Mutating a nanobody against the bacterial UPF0235 protein C4551_00965

The target was the bacterial UPF0235 protein C4551_00965.

Target sequence: MGPPATFRVRARPGASRTEIAGFHGDALAVRLAAPPEKGRANRALLSFLATELRLRPSDLRIVAGSSSRDKIVEIRGLPHEELQRRLMALAGPPERR

Starting nanobody (numbered sequentially, not by an antibody scheme): QVQLQESGGGLVQAGGSLRLSCAASGNTDSIDTMGWYRQAPGKEREFVAGIKRSGSTNYADSVKGRFTISRDNAKNTVYLQMNSLKPEDTAVYYCAVETGSGGRGGVPLLYWGQGTQVTVSS

This is the structural model for those sequences.
């Protein structure tokens, strides 16, 4: 119906476990228990986010920052308000300002 | 929601200049960051420049010294002055705004314009 929703992610591969680490500024912080190899880390990130957001991996893609820790992720098939609710539930509110 | 209207793209010779504009409308009170990304054929979208409500700016290394971002908070409009254009600047330029961090939704999302083509010929 509406346009895909997009949000920022700060990814940190090479962690001991995969987890949401709150917000880093305006980006969702995610630690990844995956090798730093970009293709593997990116697949692990999208698979993890799909599970946490109750979506299929095909509903998610990286639109910017594939080779950077600072990425922009696009979600299809989920209204913006619902994405905000699910992200808030996972990580709490981001820092104001 | 937020709607974005871009303008100012076009065809220009190398060394030339263009000025892009993007006006935001709708629920604009929560907009903190406005900026520009670009996407060349076969490449992913990449950051170009951003400006916060405070006036703080940030630029990609590839455009520093050539591009200047500015904003008019009263008009909710962001501008990108592009000087000394090179063929590698050829791309679709997207206006982007980020809302939500200080607003009722709590989580910042990005909103995008439709894009405007910039073509720099040699």
């Amino acid at each position: 119906m509406g346009p895909p929703a997009t949000f920022r992610v700060r990814a940190r591969p090479g962690a001991s476990r995969t987890e949401i680490a709150g917000f880093h500024g305006d980006a969702l912080a995610v630690r990844l228990a995956a090798p730093p190899e970009k293709g593997r880390a990116n697949r692990a990130l999208l698979s993890f986010l799909a599970t946490e957001l109750r979506l299929r991996p095909s509903d998610l893609r990286i639109v910017a920052g594939s080779s950077s820790r600072d990425k922009i992720v696009e979600i299809r098939g989920l209204p913006h308000e619902e994405l905000q609710r699910r992200l808030m539930a996972l990580a709490g509110p981001p820092e104001r300002r | 929601q937020v709607q974005l209207q871009e303008s100012g793209g076009g065809l220009v010779q190398a060394g030339g200049s263009l000025r892009l504009s993007c006006a935001a409308s709708g629920n604009t009170d929560s907009i903190d960051t406005m900026g520009w990304y670009r996407q060349a054929p076969g490449k992913e979208r990449e950051f170009v420049a951003g400006i916060k409500r405070s006036g703080s700016t940030n630029y990609a290394d590839s455009v520093k010294g050539r591009f200047t971002i500015s904003r008019d908070n009263a008009k909710n409009t962001v501008y990108l002055q592009m000087n000394s254009l090179k063929p590698e600047d050829t791309a679709v330029y997207y206006c982007a705004v980020e809302t939500g961090s200080g607003g009722r939704g709590g989580v910042p999302l990005l909103y995008w314009g439709q894009g405007t083509q910039v073509t720099v010929s040699s």

All structures and outcomes below came from computational prediction and scoring of the binding interface, not from measurement.

(1) The first mutant combined Gly105→Arg and Leu109→Trp in the binder's CDR3 loop, and the modelled interface improved over the starting design. Leu109 had rested against target His80 and Gln84. The larger tryptophan kept both, reached target Ala5, Phe7 and Leu83, and formed a hydrogen bond to Gln84. Nearby, binder Val107 gained contact with target Phe7, and binder Pro108 with target Phe23. Gly105 had only grazed target Gln84, and the arginine found no lasting partner. Fuller packing by tryptophan between the target's strand and helix seemed the likelier cause, although this mutant could not separate the two mutations. Both were carried forward in the current lead.

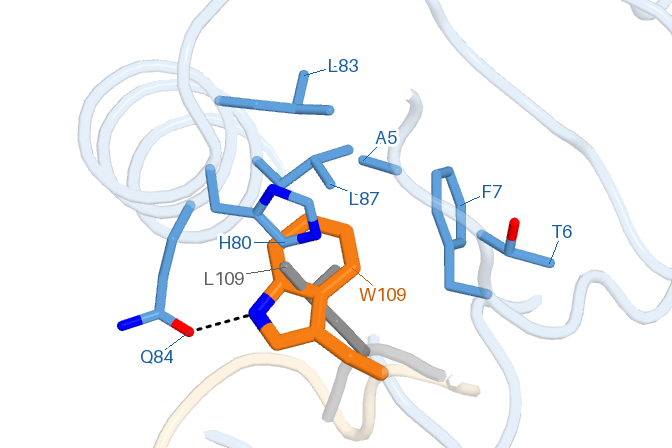
Binder Leu109→Trp, with the old side chain gray, the new one orange, and target residues including Ala5, Phe7, His80, Leu83 and Gln84 blue. Throughout, dashed lines are the polar contacts of just the one model drawn; only those that persist from model to model count as bonds in the text.

(2) With Arg105→Ser and Leu110→Tyr, the nanobody was predicted to bind far worse than the current lead, and neither mutation was kept. Binder Leu110 had paired its backbone with that of target Thr6 while lying against Thr6, Phe7 and Arg8. The mutant could not be placed reliably on the target. Because binder Arg105 had lacked a stable contact, a poor fit of the bulky tyrosine was a plausible but unproven explanation.

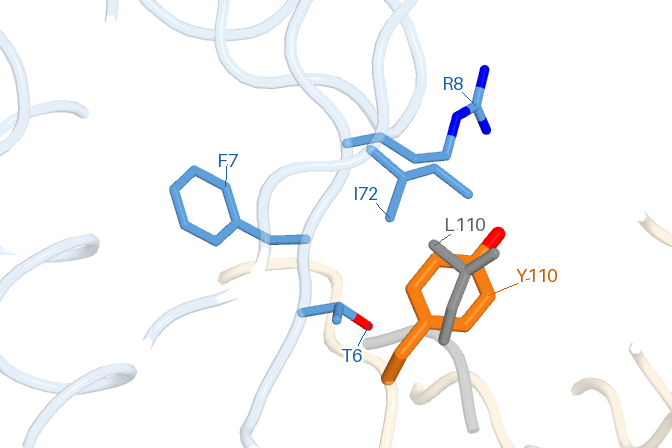
Binder Leu110→Tyr beside target Thr6, Phe7, Arg8 and Ile72.

(3) Leu110→Thr made the modelled interface deteriorate sharply and was discarded. Threonine preserved the backbone pairing and packing with target Thr6 and added a hydrogen bond there, but it lost leucine's contacts with target Phe7 and Arg8. The hydrogen bond from binder Trp109 to target Gln84 also disappeared. Backbone pairing apparently needed the support of a larger, nonpolar side chain.

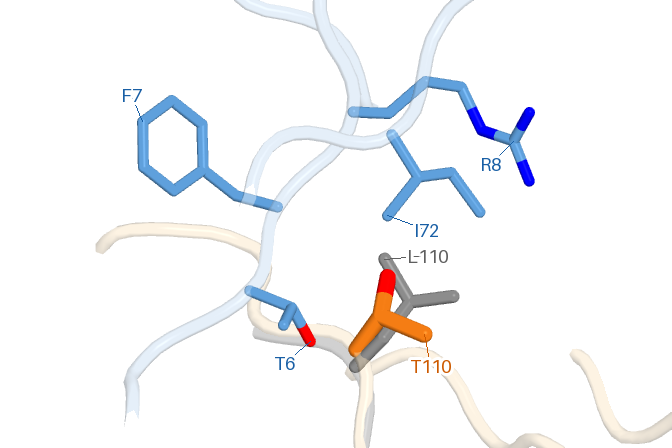
Binder Leu110→Thr with target Thr6, Phe7, Arg8 and Ile72.

(4) The Gly106→Gln mutant was about level with the current lead by the score and did not replace it. Glutamine, like glycine, only brushed target Gln84 and Met88, so its amide found little to do. A new contact between binder Arg105 and target Pro93 brought no evident benefit.

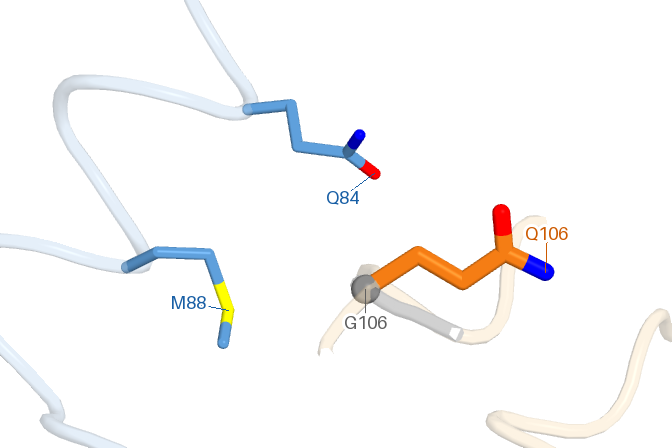
Binder Gly106→Gln near target Gln84 and Met88.

(5) Arg104→Val left predicted binding essentially unchanged, and the current lead stood. The arginine had made only a glancing contact with target Pro94, and valine had no consistent partner. Such indifference to a change in both charge and shape suggested that this position lay outside the working interface.

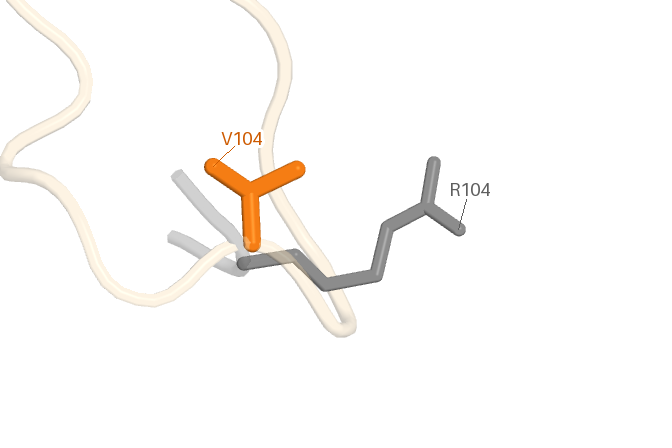
Binder Arg104→Val, with no target residue near enough to be drawn.

(6) The Glu98→Tyr mutant was far inferior by the score and was dropped. Binder Glu98 had formed a salt bridge with target Arg8, although it also lay near the negative charge of target Asp26. Tyrosine removed the charge behind both attraction and repulsion, and no dependable model of the complex emerged. The salt bridge may have been worth more than the repulsion cost, or the ring may have fitted badly.

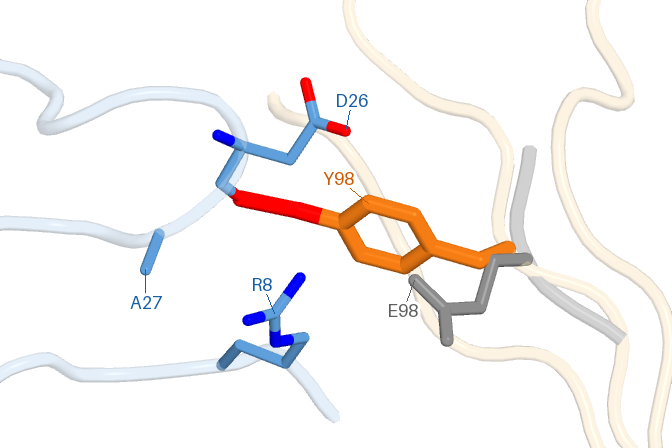
Binder Glu98→Tyr alongside target Arg8, Asp26 and Ala27.

(7) After Trp109→Gln, the nanobody was predicted to bind much worse, so tryptophan stayed. Its ring system had spanned target Ala5 and Phe7 on a strand and His80, Leu83 and Gln84 on a helix. With glutamine, the binding arrangement became uncertain. Glutamine can donate a hydrogen bond as tryptophan does, so the missing property was probably the broad nonpolar surface.

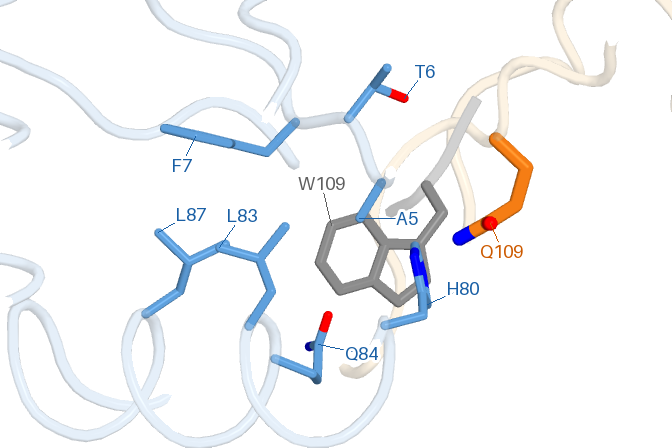
Binder Trp109→Gln among target Ala5, Phe7, His80, Leu83 and Gln84.

(8) Val107→Gly caused a large deterioration of the modelled interface and was not kept. Valine had nestled among target Phe7, Phe23, Gln84, Leu87 and Met88, with its backbone hydrogen-bonded to Gln84. The mutant had no well-defined position on the target. Removing the side chain presumably left this mostly hydrophobic patch uncovered and may also have loosened the loop.

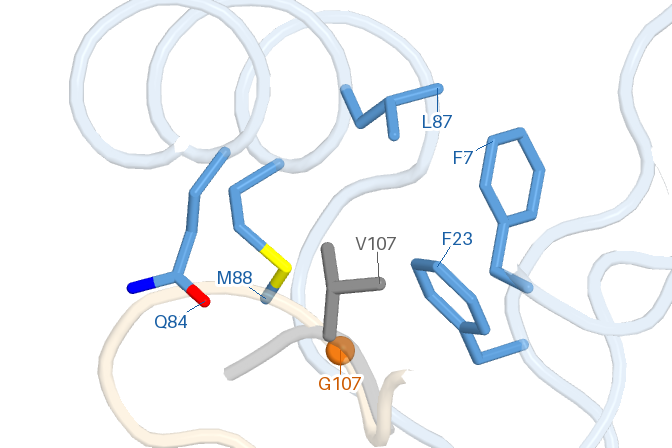
Binder Val107→Gly, laid onto the earlier design's pose, with target Phe7, Phe23, Gln84, Leu87 and Met88.

(9) The Val107→Ser mutant was predicted to bind far worse than the current lead and was set aside. It too yielded no trustworthy complex. Serine is less flexible than glycine, so extra backbone freedom was unlikely to explain both results. The simpler inference was that target Phe7, Phe23 and Leu87 needed a nonpolar partner, which a small hydroxyl-bearing side chain could not supply.

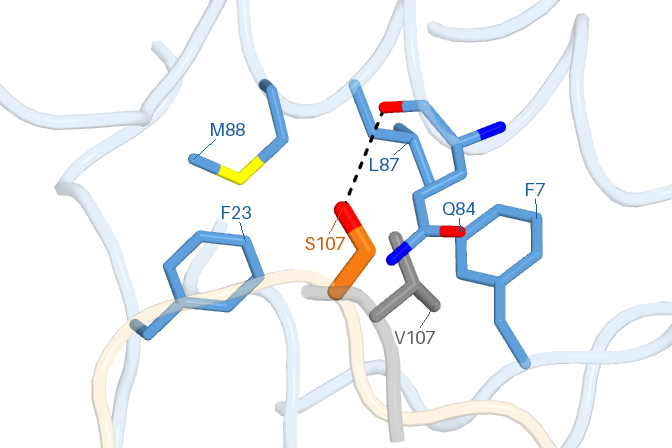
Binder Val107→Ser facing target Phe7, Phe23, Gln84, Leu87 and Met88.

(10) Leu110→Ile improved the modelled interface, and this mutant became the current lead. Isoleucine retained the backbone pairing with target Thr6 and the packing against Thr6, Phe7 and Arg8. It also reached target Ile72 and made a further backbone hydrogen bond to Thr6. Threonine had gained that bond too, and it shares the β-branched shape that suits an extended backbone, yet it had fared badly. The advantage therefore seemed to lie in combining branching with enough hydrophobic bulk.

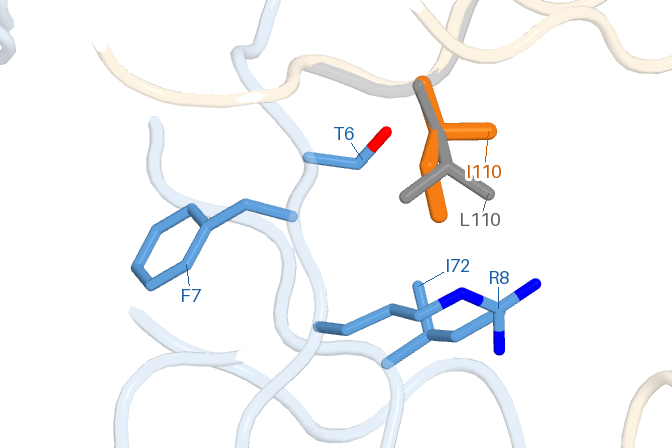
Binder Leu110→Ile beside target Thr6, Phe7, Arg8 and Ile72.

(11) With Gly102→Ser, the modelled interface neither improved nor deteriorated appreciably, and glycine was retained. It had made marginal contacts with target Gly25 and Arg97, whereas serine held none steadily. Those fringe contacts appeared to contribute little.

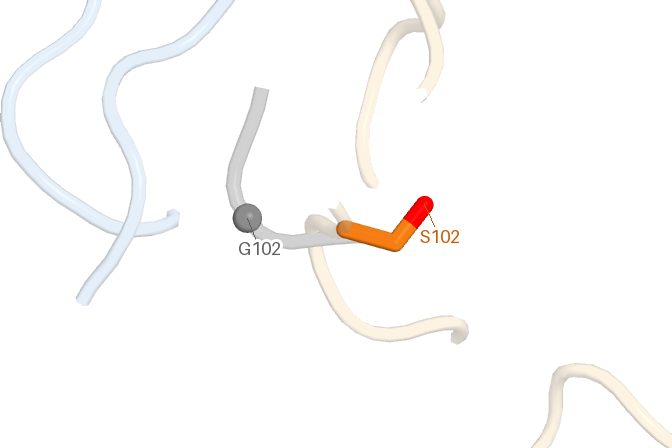
Binder Gly102→Ser, with the old binder laid onto the new pose and no target residue close enough to draw.

(12) The Gly103→Pro mutant was predicted to bind about as well as the current lead and was not adopted. Glycine had no regular partner, and proline merely skimmed target Arg96. Elsewhere, binder Arg45 no longer sat near the like charge of target Arg61. Neither this shift nor the stiffer backbone produced a net gain.

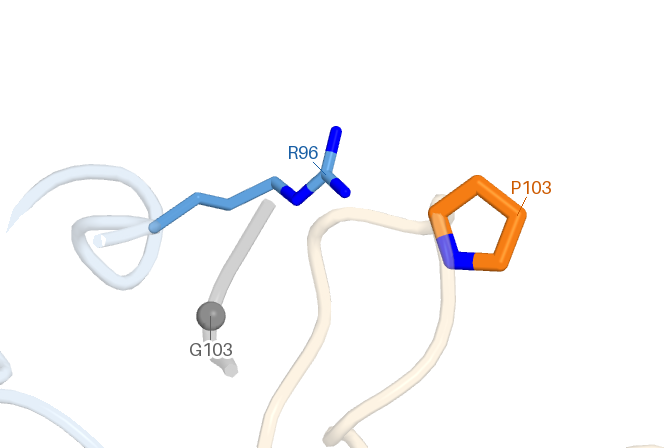
Binder Gly103→Pro near target Arg96, with the old binder laid onto the new pose.

(13) Arg105→Gly, a return to the starting residue, made no clear difference by the score, so the current lead kept arginine. In that design Arg105 lightly touched target Gln84, and glycine made similarly faint contacts with target Met88, Pro93 and Pro94. Since the arginine was dispensable here, the gain in the first mutant most likely came from Leu109→Trp.

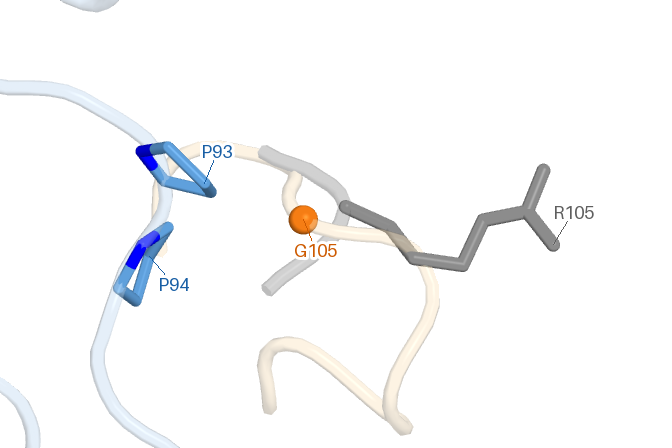
Binder Arg105→Gly next to target Pro93 and Pro94.

(14) Ile110→Ser gave a mutant that was greatly inferior by the score, and isoleucine remained. It had covered target Thr6, Phe7, Arg8 and Ile72, whereas the serine mutant could not be positioned with confidence. Serine could in principle make the same backbone hydrogen bonds, so this result, like that for threonine, pointed to a need for nonpolar bulk.

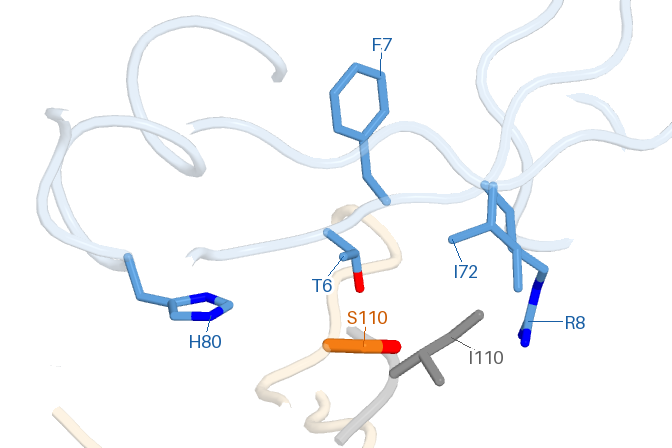
Binder Ile110→Ser with target Thr6, Phe7, Arg8, Ile72 and His80.

(15) When Glu98→Gly was combined with Gly102→Tyr, the modelled interface deteriorated severely, and the pair was rejected. No reliable complex was predicted. The first mutation removed the carboxylate that paired with target Arg8, while the second put a large ring where glycine had just reached target Gly25 and Arg97. Either could have contributed.

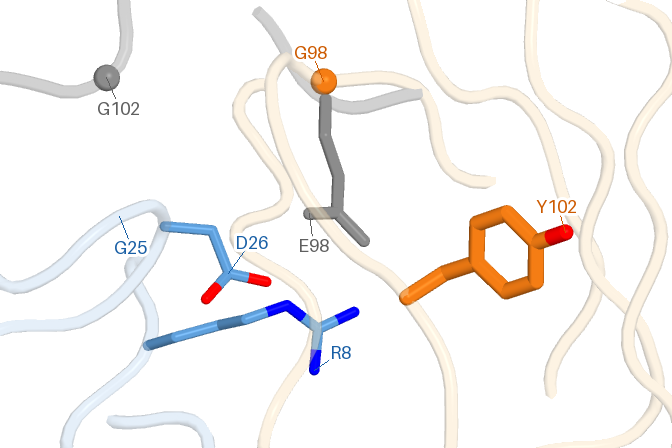
Binder Glu98→Gly and Gly102→Tyr, laid onto the earlier design's pose, with target Arg8, Gly25 and Asp26.

(16) A mutant carrying Glu98→Gly and Gly102→Trp was predicted to bind much worse and was also discarded. Its placement on the target was again unresolved. Loss of the salt bridge to target Arg8 offered a common explanation for this mutant and the previous one, but both also replaced binder Gly102 with an aromatic residue, so the cause was not isolated.

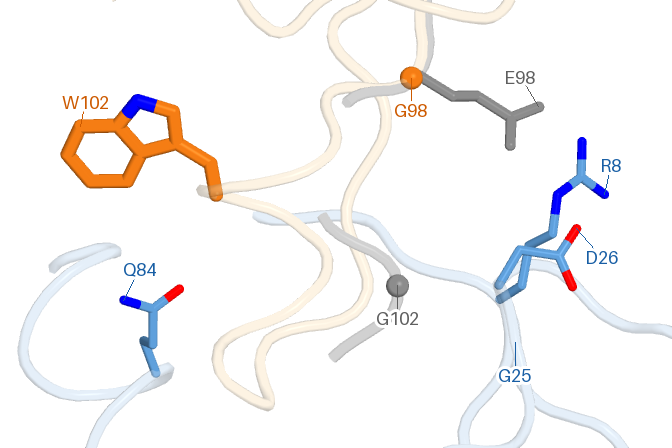
Binder Glu98→Gly and Gly102→Trp, laid onto the earlier design's pose, with target Arg8, Gly25, Asp26 and Gln84.

(17) The Glu98→Phe mutant was inferior by the score, leaving the current lead in place. Phenylalanine lay against target Arg8 but could not form the salt bridge. Binder Tyr37 also lost its hydrogen bond to that arginine, and binder Arg45 lost both its packing with target Val63 and its proximity to target Arg61. Ring packing seemed an incomplete substitute for charge pairing, consistent with the decline in every mutant lacking Glu98. The contacts did not explain why phenylalanine cost less than tyrosine had in an earlier lead.

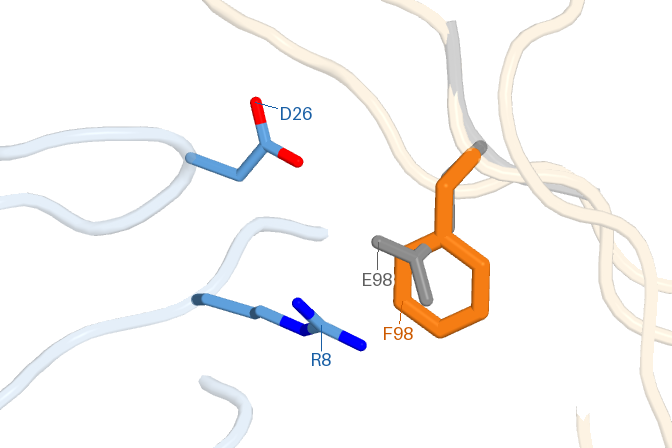
Binder Glu98→Phe beside target Arg8 and Asp26.

(18) With Pro108→Gly, the nanobody was predicted to bind better, and the mutant became the current lead. Proline had leaned on target Phe23 and Asp26. Glycine instead made a main-chain hydrogen bond with the backbone of Asp26. Binder Ser101 also gained hydrogen bonds to that aspartate, binder Glu98 was no longer close to its charge, and binder Arg105 settled against target Phe23. In exchange, target Gln84 lost its packing with binder Val107 and its hydrogen bond with binder Trp109. Glycine has the backbone NH that proline lacks and far more conformational freedom, which probably let the loop fit around target Asp26.

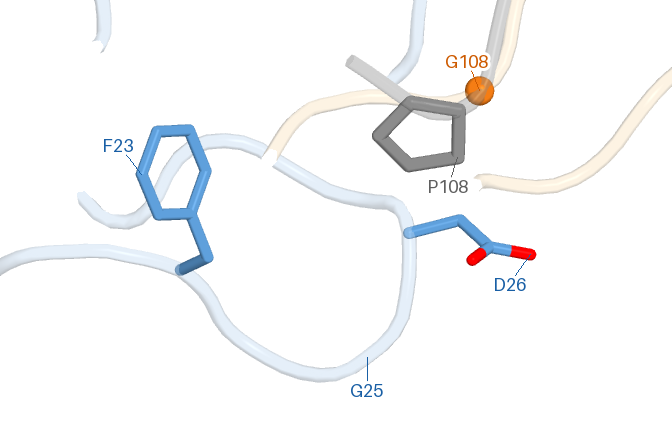
Binder Pro108→Gly with target Phe23, Gly25 and Asp26.

(19) Together, Val107→Pro and Trp109→Leu made the modelled interface deteriorate greatly, and neither was kept. Proline preserved valine's contacts with target Phe23 and Leu87 and the backbone hydrogen bond to Gln84, but lost target Phe7 and Leu28. Leucine held target His80 and Leu83 but not Ala5, Phe7 or Gln84. Binder Ile110 and Trp112 gained hydrogen bonds to target Thr6, while binder Ser101 lost its backbone bond to target Asp26 and binder Arg45 its packing with target Val63. Reduced hydrophobic coverage, especially of target Phe7, was the likely cause, though each mutation's share was unknown.

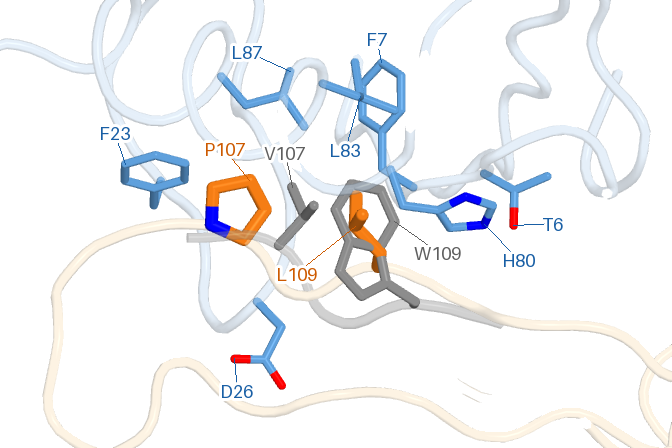
Binder Val107→Pro and Trp109→Leu among target residues including Phe7, Phe23, His80, Leu83 and Leu87.

The best design overall was mutant 18, which carried Gly105→Arg, Pro108→Gly, Leu109→Trp and Leu110→Ile. It was predicted to bind far better than the starting nanobody, and its interface was modelled with confidence.

Final sequence: QVQLQESGGGLVQAGGSLRLSCAASGNTDSIDTMGWYRQAPGKEREFVAGIKRSGSTNYADSVKGRFTISRDNAKNTVYLQMNSLKPEDTAVYYCAVETGSGGRRGVGWIYWGQGTQVTVSS

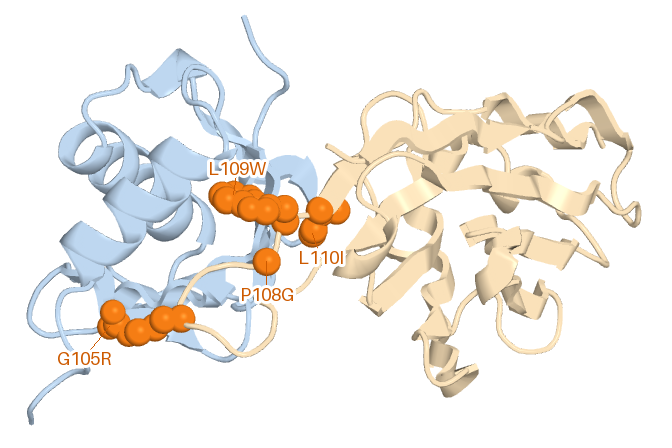
The whole final complex, with the target pale blue, the binder pale orange and the side chains that differ from the start as orange spheres.

Against this target, the predictions favored an interface built around binder positions 107 to 110. Position 107 called for a nonpolar side chain such as valine against target Phe7, Phe23, Leu28 and Leu87. Position 108 did better with glycine, whose backbone could pair with target Asp26, than with proline. Position 109 favored the broad ring of tryptophan between the target's strand and helix. At position 110, isoleucine was the best residue tried, combining backbone pairing to target Thr6 with packing against target Arg8 and Ile72.

Outside this segment, the predictions favored glutamate at binder position 98, paired with target Arg8. The binder's framework added contacts from Tyr37 to target Arg8 and Ile72, from Glu44 and Arg45 to the target's Val63 to Ser66 stretch, and from Trp112 to target Thr6 and Ile72, although no mutant tested them. Single mutations at binder positions 102 to 106 made little difference. The changes to avoid, by these predictions, were small or polar replacements at binder positions 107, 109 and 110, and loss of the negative charge facing target Arg8.